# Designing a minibinder against an SgcJ/EcaC family oxidoreductase

The target is an SgcJ/EcaC family oxidoreductase from Actinomycetes.

Target sequence: MSTREQDIAAIERLVRDAARLQSDVDGFTGLLTEDAVIVNFGGRVVRGRAEIAEAMRQALASPLADVITENELEDIRFPRPDVALVGFVKHVSDRRDPKVRGAELEQRGRSTFVLVKEDGRWLVSYAQTTPIRA

Starting binder sequence: GEAERRLAELREMAERVRTDEEAEEFMRQAKAFVRELERRLAELEAAGGDGENGEEYEEVEEDYLAAMKILNTFRVKRFGMFFAA

Folding the sequences together gives this model.
Amino acid sequence: MSTREQDIAAIERLVRDAARLQSDVDGFTGLLTEDAVIVNFGGRVVRGRAEIAEAMRQALASPLADVITENELEDIRFPRPDVALVGFVKHVSDRRDPKVRGAELEQRGRSTFVLVKEDGRWLVSYAQTTPIRA
Amino acid sequence: GEAERRLAELREMAERVRTDEEAEEFMRQAKAFVRELERRLAELEAAGGDGENGEEYEEVEEDYLAAMKILNTFRVKRFGMFFAA
């Protein structure tokens, strides 16, 4: 398997793991660089692995813990050998109790990861999701 | 009534949050109101669920659910990074 094929396979696993680990704060943040940035769809910016972990713990202490997502990979581009741009669709299965859940969620979002390769590992350096409105 | 006014105040506060400090204050006030309503529901359950107590329970429960929806809508906006689209 070529280096490019190995990189693609590792990135495919990372995109699946990002959804699989959404309830595992340590596992999910282990996919991030130390200085990673996440921009939520409301425009809030959270900077740093520790700050992202705290935001994630607060989300999981709410009905958001009952939202399941799956990632459908669309595109991987390598502008540099150690930098990847990844586009995927996030599919949302909302299992929250409708009596208390609050805001509706879009069923799909279009996500971008900027990945960097550090010491042979691909990590998420920047992430943002734009809702796909019906 | 007083609950309707407090719910309206919480909705307005949630919409005006711009800073982390304002978000923390909103969360504190919203959670405090939710706890107040939970205590009232527990009191009404202990007193029995018939007659006037049953009607009041349903009214307080509606207020509780509305307060929870306000709080959880805010949580989606603030913390729903990989969980919401």

All structures and binding effects here are computed predictions, not experimental measurements.

## Lys77 to Tyr

Binder Lys77, in helix 3, hydrogen bonds through its backbone to target Asn40. What does tyrosine do here?

Prediction: The variant outperforms the starting design in silico and becomes the current lead. Tyr77 keeps that bond and lies against target Phe41, Gly42 and Ala103, a largely nonpolar patch that probably suits a ring. Binder Gly80 gains a backbone hydrogen bond with target Phe41.

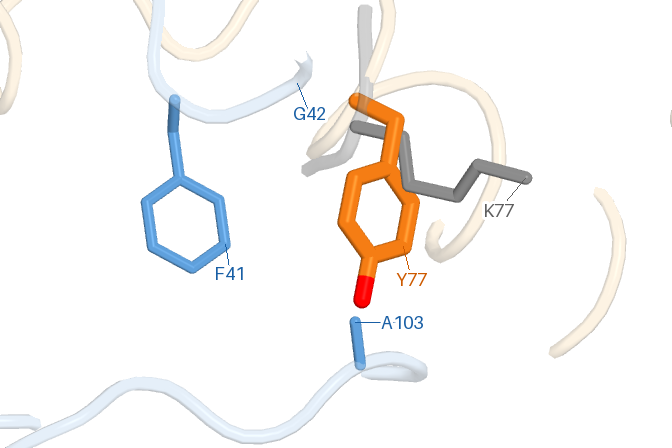
Lys77 to Tyr, with the old side chain gray, the new one orange, and target Phe41, Gly42 and Ala103 blue. Dashes in these pictures mark polar contacts in a single prediction; the text counts only contacts that most of the models share.

## Met27 to Ser and Leu65 to Trp

Binder Met27, in helix 2, grazes target Gln58, while binder Leu65, in helix 3, brushes target Lys99 and Val100. How do serine and tryptophan fare?

Prediction: The variant scores far below the current lead and is dropped. Trp65 presses against target Lys99 and Val100, but binder Met68, Tyr77 and Gly80 lose contacts. The bulky ring may displace the helix, although neither substitution is tested alone.

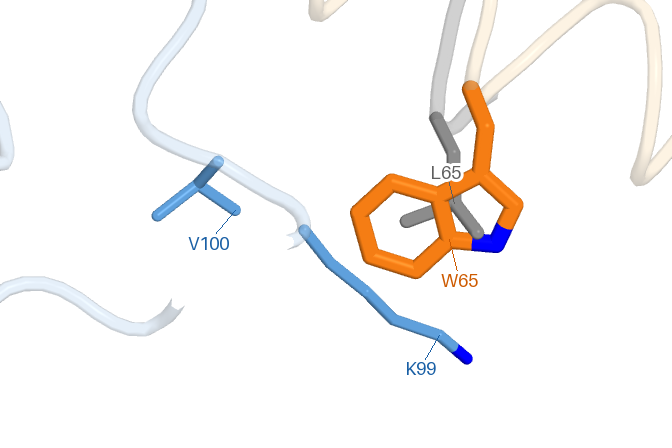
Leu65 to Trp beside target Lys99 and Val100.

## Asn72 to Ile and Val76 to Arg

In helix 3, binder Asn72 touches target Pro63 and hydrogen bonds to the backbone of target Val100. Binder Val76 meets target Phe41, Leu64 and Ala103. What follows from isoleucine and arginine?

Prediction: Predicted binding is greatly reduced, and the pair is discarded. The variant cannot be placed reliably, so its contacts are unknown. Losing a hydrogen bond and burying a charge are both plausible causes.

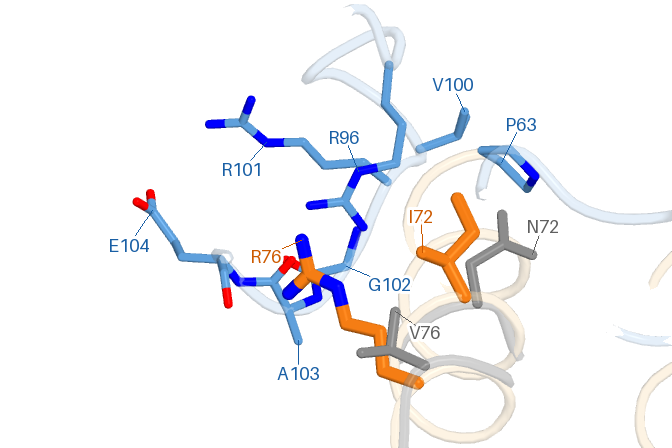
Asn72 to Ile and Val76 to Arg, laid onto the earlier pose, near target Pro63, Val100 and Ala103.

## Phe82 to Asn

Binder Phe82, in the terminal loop, only skims target Lys90. What happens with a smaller, polar asparagine?

Prediction: The substitution is predicted to be harmless but is not kept. Asn82 grazes target Phe41 and Lys90, and the ring apparently has little contact to lose in this pose.

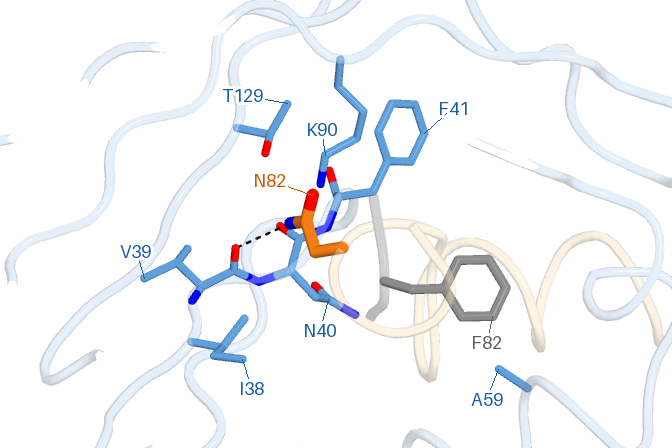
Phe82 to Asn near target Phe41 and Lys90.

## Leu65 to Glu and Phe82 to Tyr

Binder Leu65 lightly touches target Lys99 and Val100, as binder Phe82 does target Lys90. How do glutamate and tyrosine compare?

Prediction: Predicted binding is essentially unchanged, and the current lead stands. Glu65 rests against target Lys99, and the Tyr82 backbone hydrogen bonds to target Lys90. These added contacts bring no evident advantage.

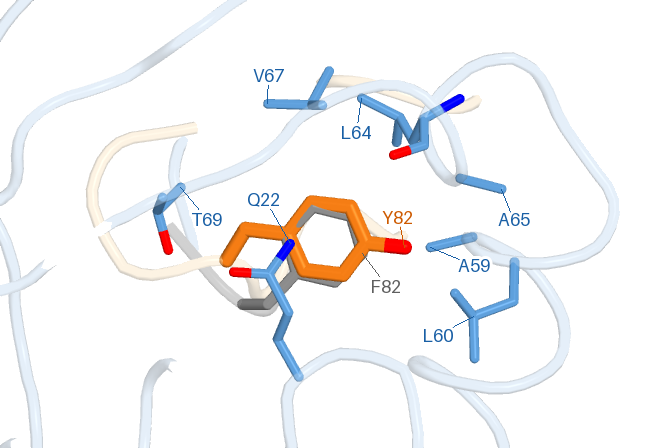
Phe82 to Tyr with target Gln22, Leu64 and Val67.

## Ala84 to Ser

Binder loop residue Ala84 makes faint contact with target Thr129. Does serine's hydroxyl matter?

Prediction: The variant scores about level with the current lead and is set aside. Ser84 finds no lasting partner, so the hydroxyl probably adds little.

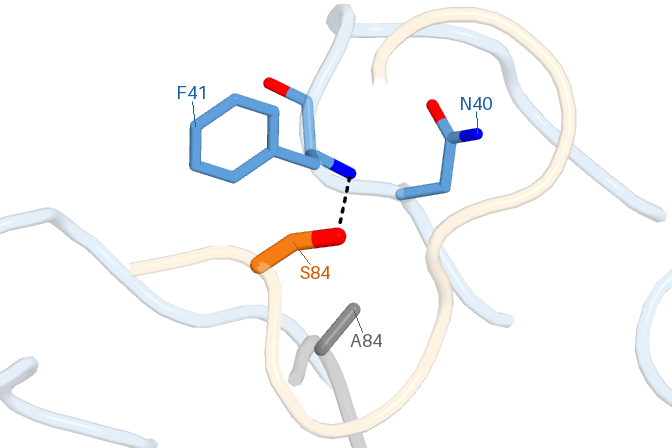
Ala84 to Ser near target Asn40 and Phe41, with the old binder laid onto the new pose.

## Arg75 to Tyr

Binder Arg75, in helix 3, leans on target Ser62. What is the effect of tyrosine?

Prediction: This exchange is predicted to be harmless, and the current lead stays. Tyr75 covers target Ser62, Pro63 and Leu64, while binder Tyr77 loses target Gly42. Gains and losses may cancel.

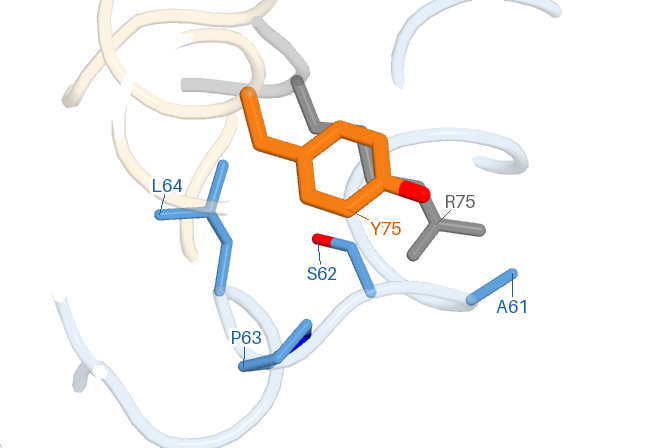
Arg75 to Tyr alongside target Ser62, Pro63 and Leu64.

## Arg75 to Tyr, Met81 to Val and Phe83 to Tyr

Binder Arg75 touches target Ser62, and binder loop residues Met81 and Phe83 touch target Ile38 and Leu64, respectively. What if they become tyrosine, valine and tyrosine?

Prediction: Predicted binding is about unchanged, so none is adopted. Tyr75 meets target Gln58 and Ser62, Val81 meets target Val46, and Tyr83 makes only glancing contacts. New packing by binder Lys69 and Thr73 may offset backbone hydrogen bonds lost at binder Arg78 and Gly80.

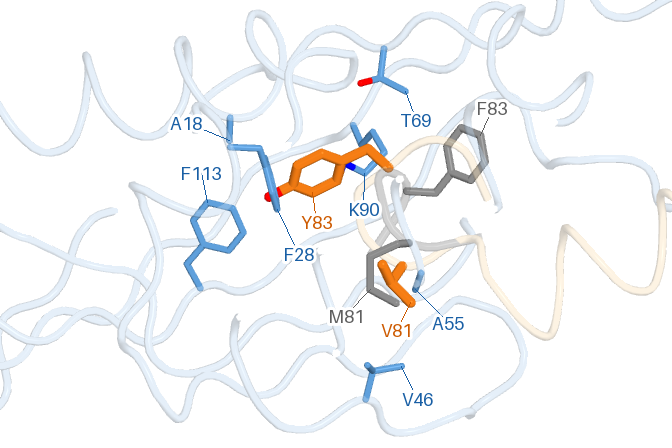
Phe83 to Tyr and Met81 to Val among target Phe28, Val46 and Lys90.

## Met27 to Ser and Arg75 to Thr

Binder Met27 brushes target Gln58, and binder Arg75 contacts target Ser62. How do the shorter serine and threonine perform?

Prediction: The pair underperforms in silico and is dropped. Ser27 has no stable contact, and Thr75 touches target Leu64. Both residues favor helices less than those they replace, a possible cause. Ser27 also appears in an earlier losing pair, but never alone.

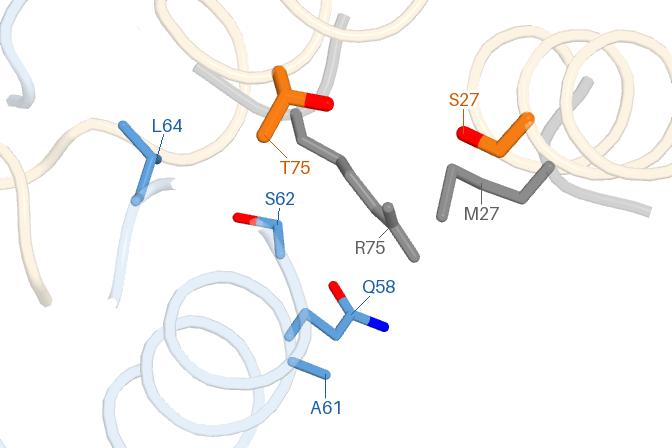
Arg75 to Thr and Met27 to Ser near target Gln58, Ser62 and Leu64.

## Phe79 to Tyr and Phe83 to Tyr

Binder Phe79, in helix 3, lies across target Ala55, Gln58 and Ala59, while binder Phe83 meets target Leu64. What does a hydroxyl on each ring do?

Prediction: Predicted binding is improved, and both substitutions enter the current lead. Tyr79 keeps the same partners. Tyr83 contacts target Phe41, Leu64, Val67, Thr69 and Leu105 and hydrogen bonds to the backbone of target Leu64. A better seated loop may explain the gain, but neither substitution can be credited alone.

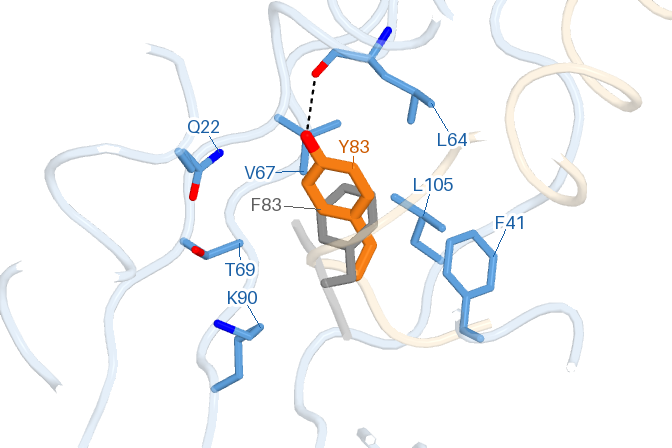
Phe83 to Tyr among target Phe41, Leu64, Val67 and Leu105.

## Met27 to Lys, Arg75 to Tyr and Phe82 to Met

Binder Met27 skims target Gln58, binder Arg75 touches target Ser62, and binder Phe82 now sits against target Gln22, Phe28 and Met56. How do lysine, tyrosine and methionine fare together?

Prediction: The variant scores above the current lead and replaces it. Lys27 hydrogen bonds to target Gln58, Tyr75 covers target Gln58 and Ser62, and Met82 touches target Phe28. Since Tyr75 alone was neutral earlier, the new bond or the flexible methionine may contribute.

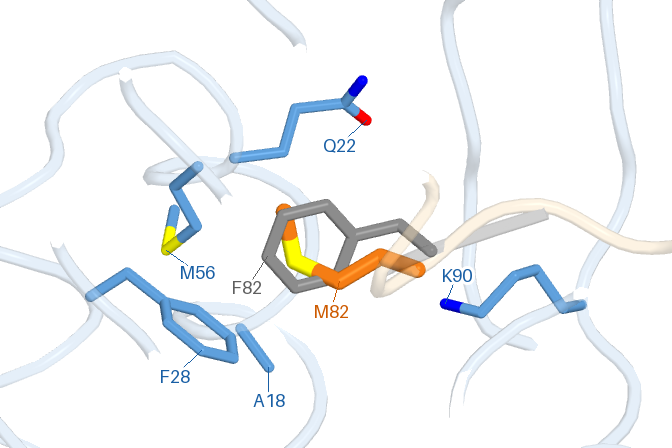
Phe82 to Met near target Gln22, Phe28 and Met56.

## Glu24 to Asn

Binder Glu24, in helix 2, just reaches target Gln58. What happens when asparagine removes its charge?

Prediction: The substitution is predicted to be harmless and is not retained. Asn24 holds no consistent contact, suggesting a peripheral position.

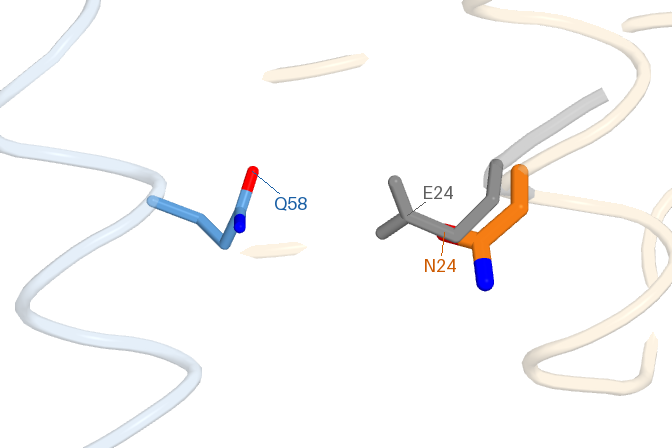
Glu24 to Asn with target Gln58.

## Tyr83 to Trp

In the current lead, binder Tyr83 contacts target Leu64, Val67 and Leu105. How does the larger tryptophan compare?

Prediction: The two score about alike, and tyrosine stays. Trp83 keeps only target Leu64, so the contacts do not explain the tie. Another aromatic may simply be adequate here.

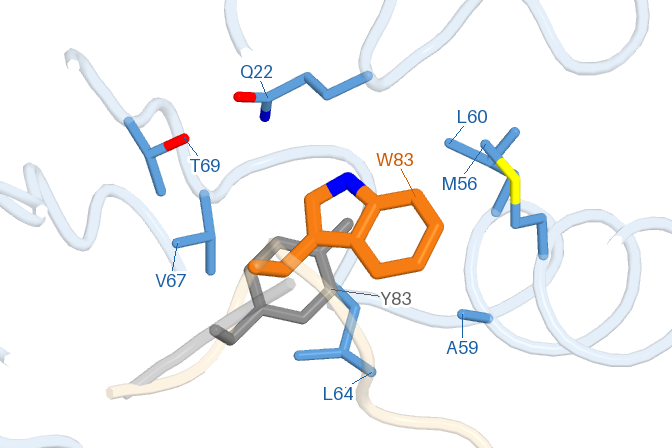
Tyr83 to Trp beside target Leu64, Val67 and Thr69.

## Ala85 to Ile

The binder's terminal Ala85 grazes target Phe41, Glu106 and Pro131. What does isoleucine's extra bulk do?

Prediction: Predicted binding is effectively unchanged, so alanine remains. Ile85 settles against target Phe41 while binder Met81 loses target Ile52, perhaps an even trade.

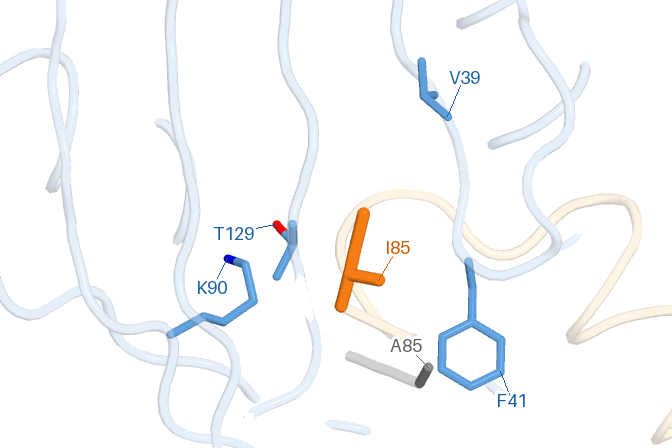
Ala85 to Ile near target Val39 and Phe41, with the old binder laid onto the new pose.

## Gly80 to Trp

Binder Gly80, just past helix 3, hydrogen bonds through its backbone to target Asn40 and Phe41. What happens when it becomes tryptophan?

Prediction: The substitution is predicted to be helpful and joins the current lead. Trp80 keeps the bond to target Phe41 and nestles among target Phe41, Leu64, Val67, Val92 and Leu105. It probably fills a hydrophobic pocket that glycine cannot, while binder Tyr83 shifts from target Val67 toward target Glu106.

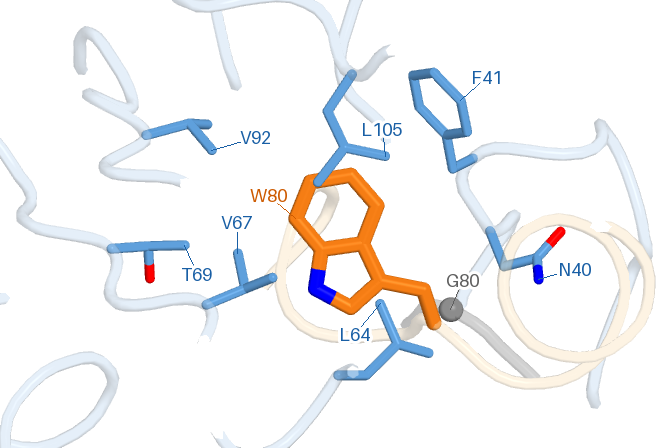
Gly80 to Trp among target Phe41, Leu64, Val67, Val92 and Leu105.

## Leu65 to Met

Binder Leu65 now rests on target Lys99. Does methionine make a difference?

Prediction: The variant roughly matches the current lead in silico and is not kept. Met65 touches the same lysine, probably serving as a similar nonpolar partner.

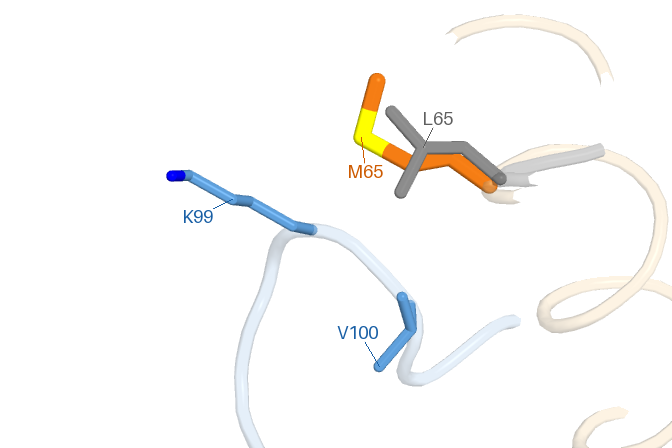
Leu65 to Met beside target Lys99 and Val100.

## Tyr83 to Thr and Ala84 to Ile

Binder Tyr83 now contacts a patch including target Phe41, Val92, Glu106 and Pro131, and hydrogen bonds to target Arg108 and Thr129. Binder Ala84 touches target Gln128. What do threonine and isoleucine do?

Prediction: The pair is predicted to be harmful and is rejected. Thr83 touches only target Thr129, Ile84 meets target Phe41 and Pro131, and binder Met82 and Ala85 lose contacts. Losing the ring is a likely cause, though the substitutions are not separated.

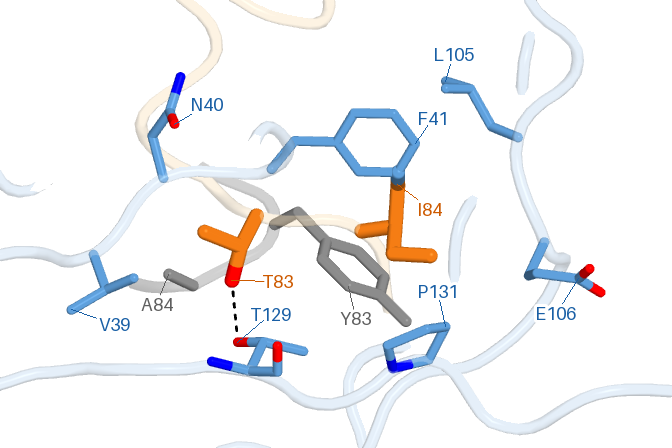
Tyr83 to Thr and Ala84 to Ile near target Phe41, Thr129 and Pro131.

## The final design

The best design scores far above the start in silico. It carries Met27 to Lys, Arg75 to Tyr, Lys77 to Tyr, Phe79 to Tyr, Gly80 to Trp, Phe82 to Met and Phe83 to Tyr.

Final binder sequence: GEAERRLAELREMAERVRTDEEAEEFKRQAKAFVRELERRLAELEAAGGDGENGEEYEEVEEDYLAAMKILNTFYVYRYWMMYAA

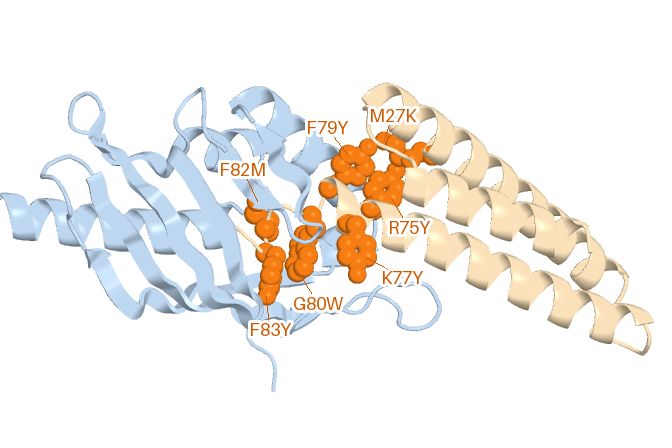
The final complex, with the target pale blue, the binder pale orange and side chains that differ from the start as orange spheres.

## What this target wants

The predictions favor an interface carried by the binder's third helix and terminal loop. The clearest gains come from aromatics around target Phe41: binder Tyr77 and Trp80 each help as single substitutions. Binder position 83 appears to prefer an aromatic too, while methionines at 81 and 82 cover nonpolar target residues such as Ile38 and Phe28. Binder Lys27, Tyr75 and Tyr79 surround target Gln58, though their benefit appears only in combinations.

The predictions also favor keeping a hydrogen-bonding asparagine at binder position 72 and a compact nonpolar residue at 76. The binder pairs to avoid are Ile72 with Arg76, Thr83 with Ile84, and Ser27 with either Trp65 or Thr75. Single substitutions tried at binder positions 24, 84 and 85 leave predicted binding about unchanged.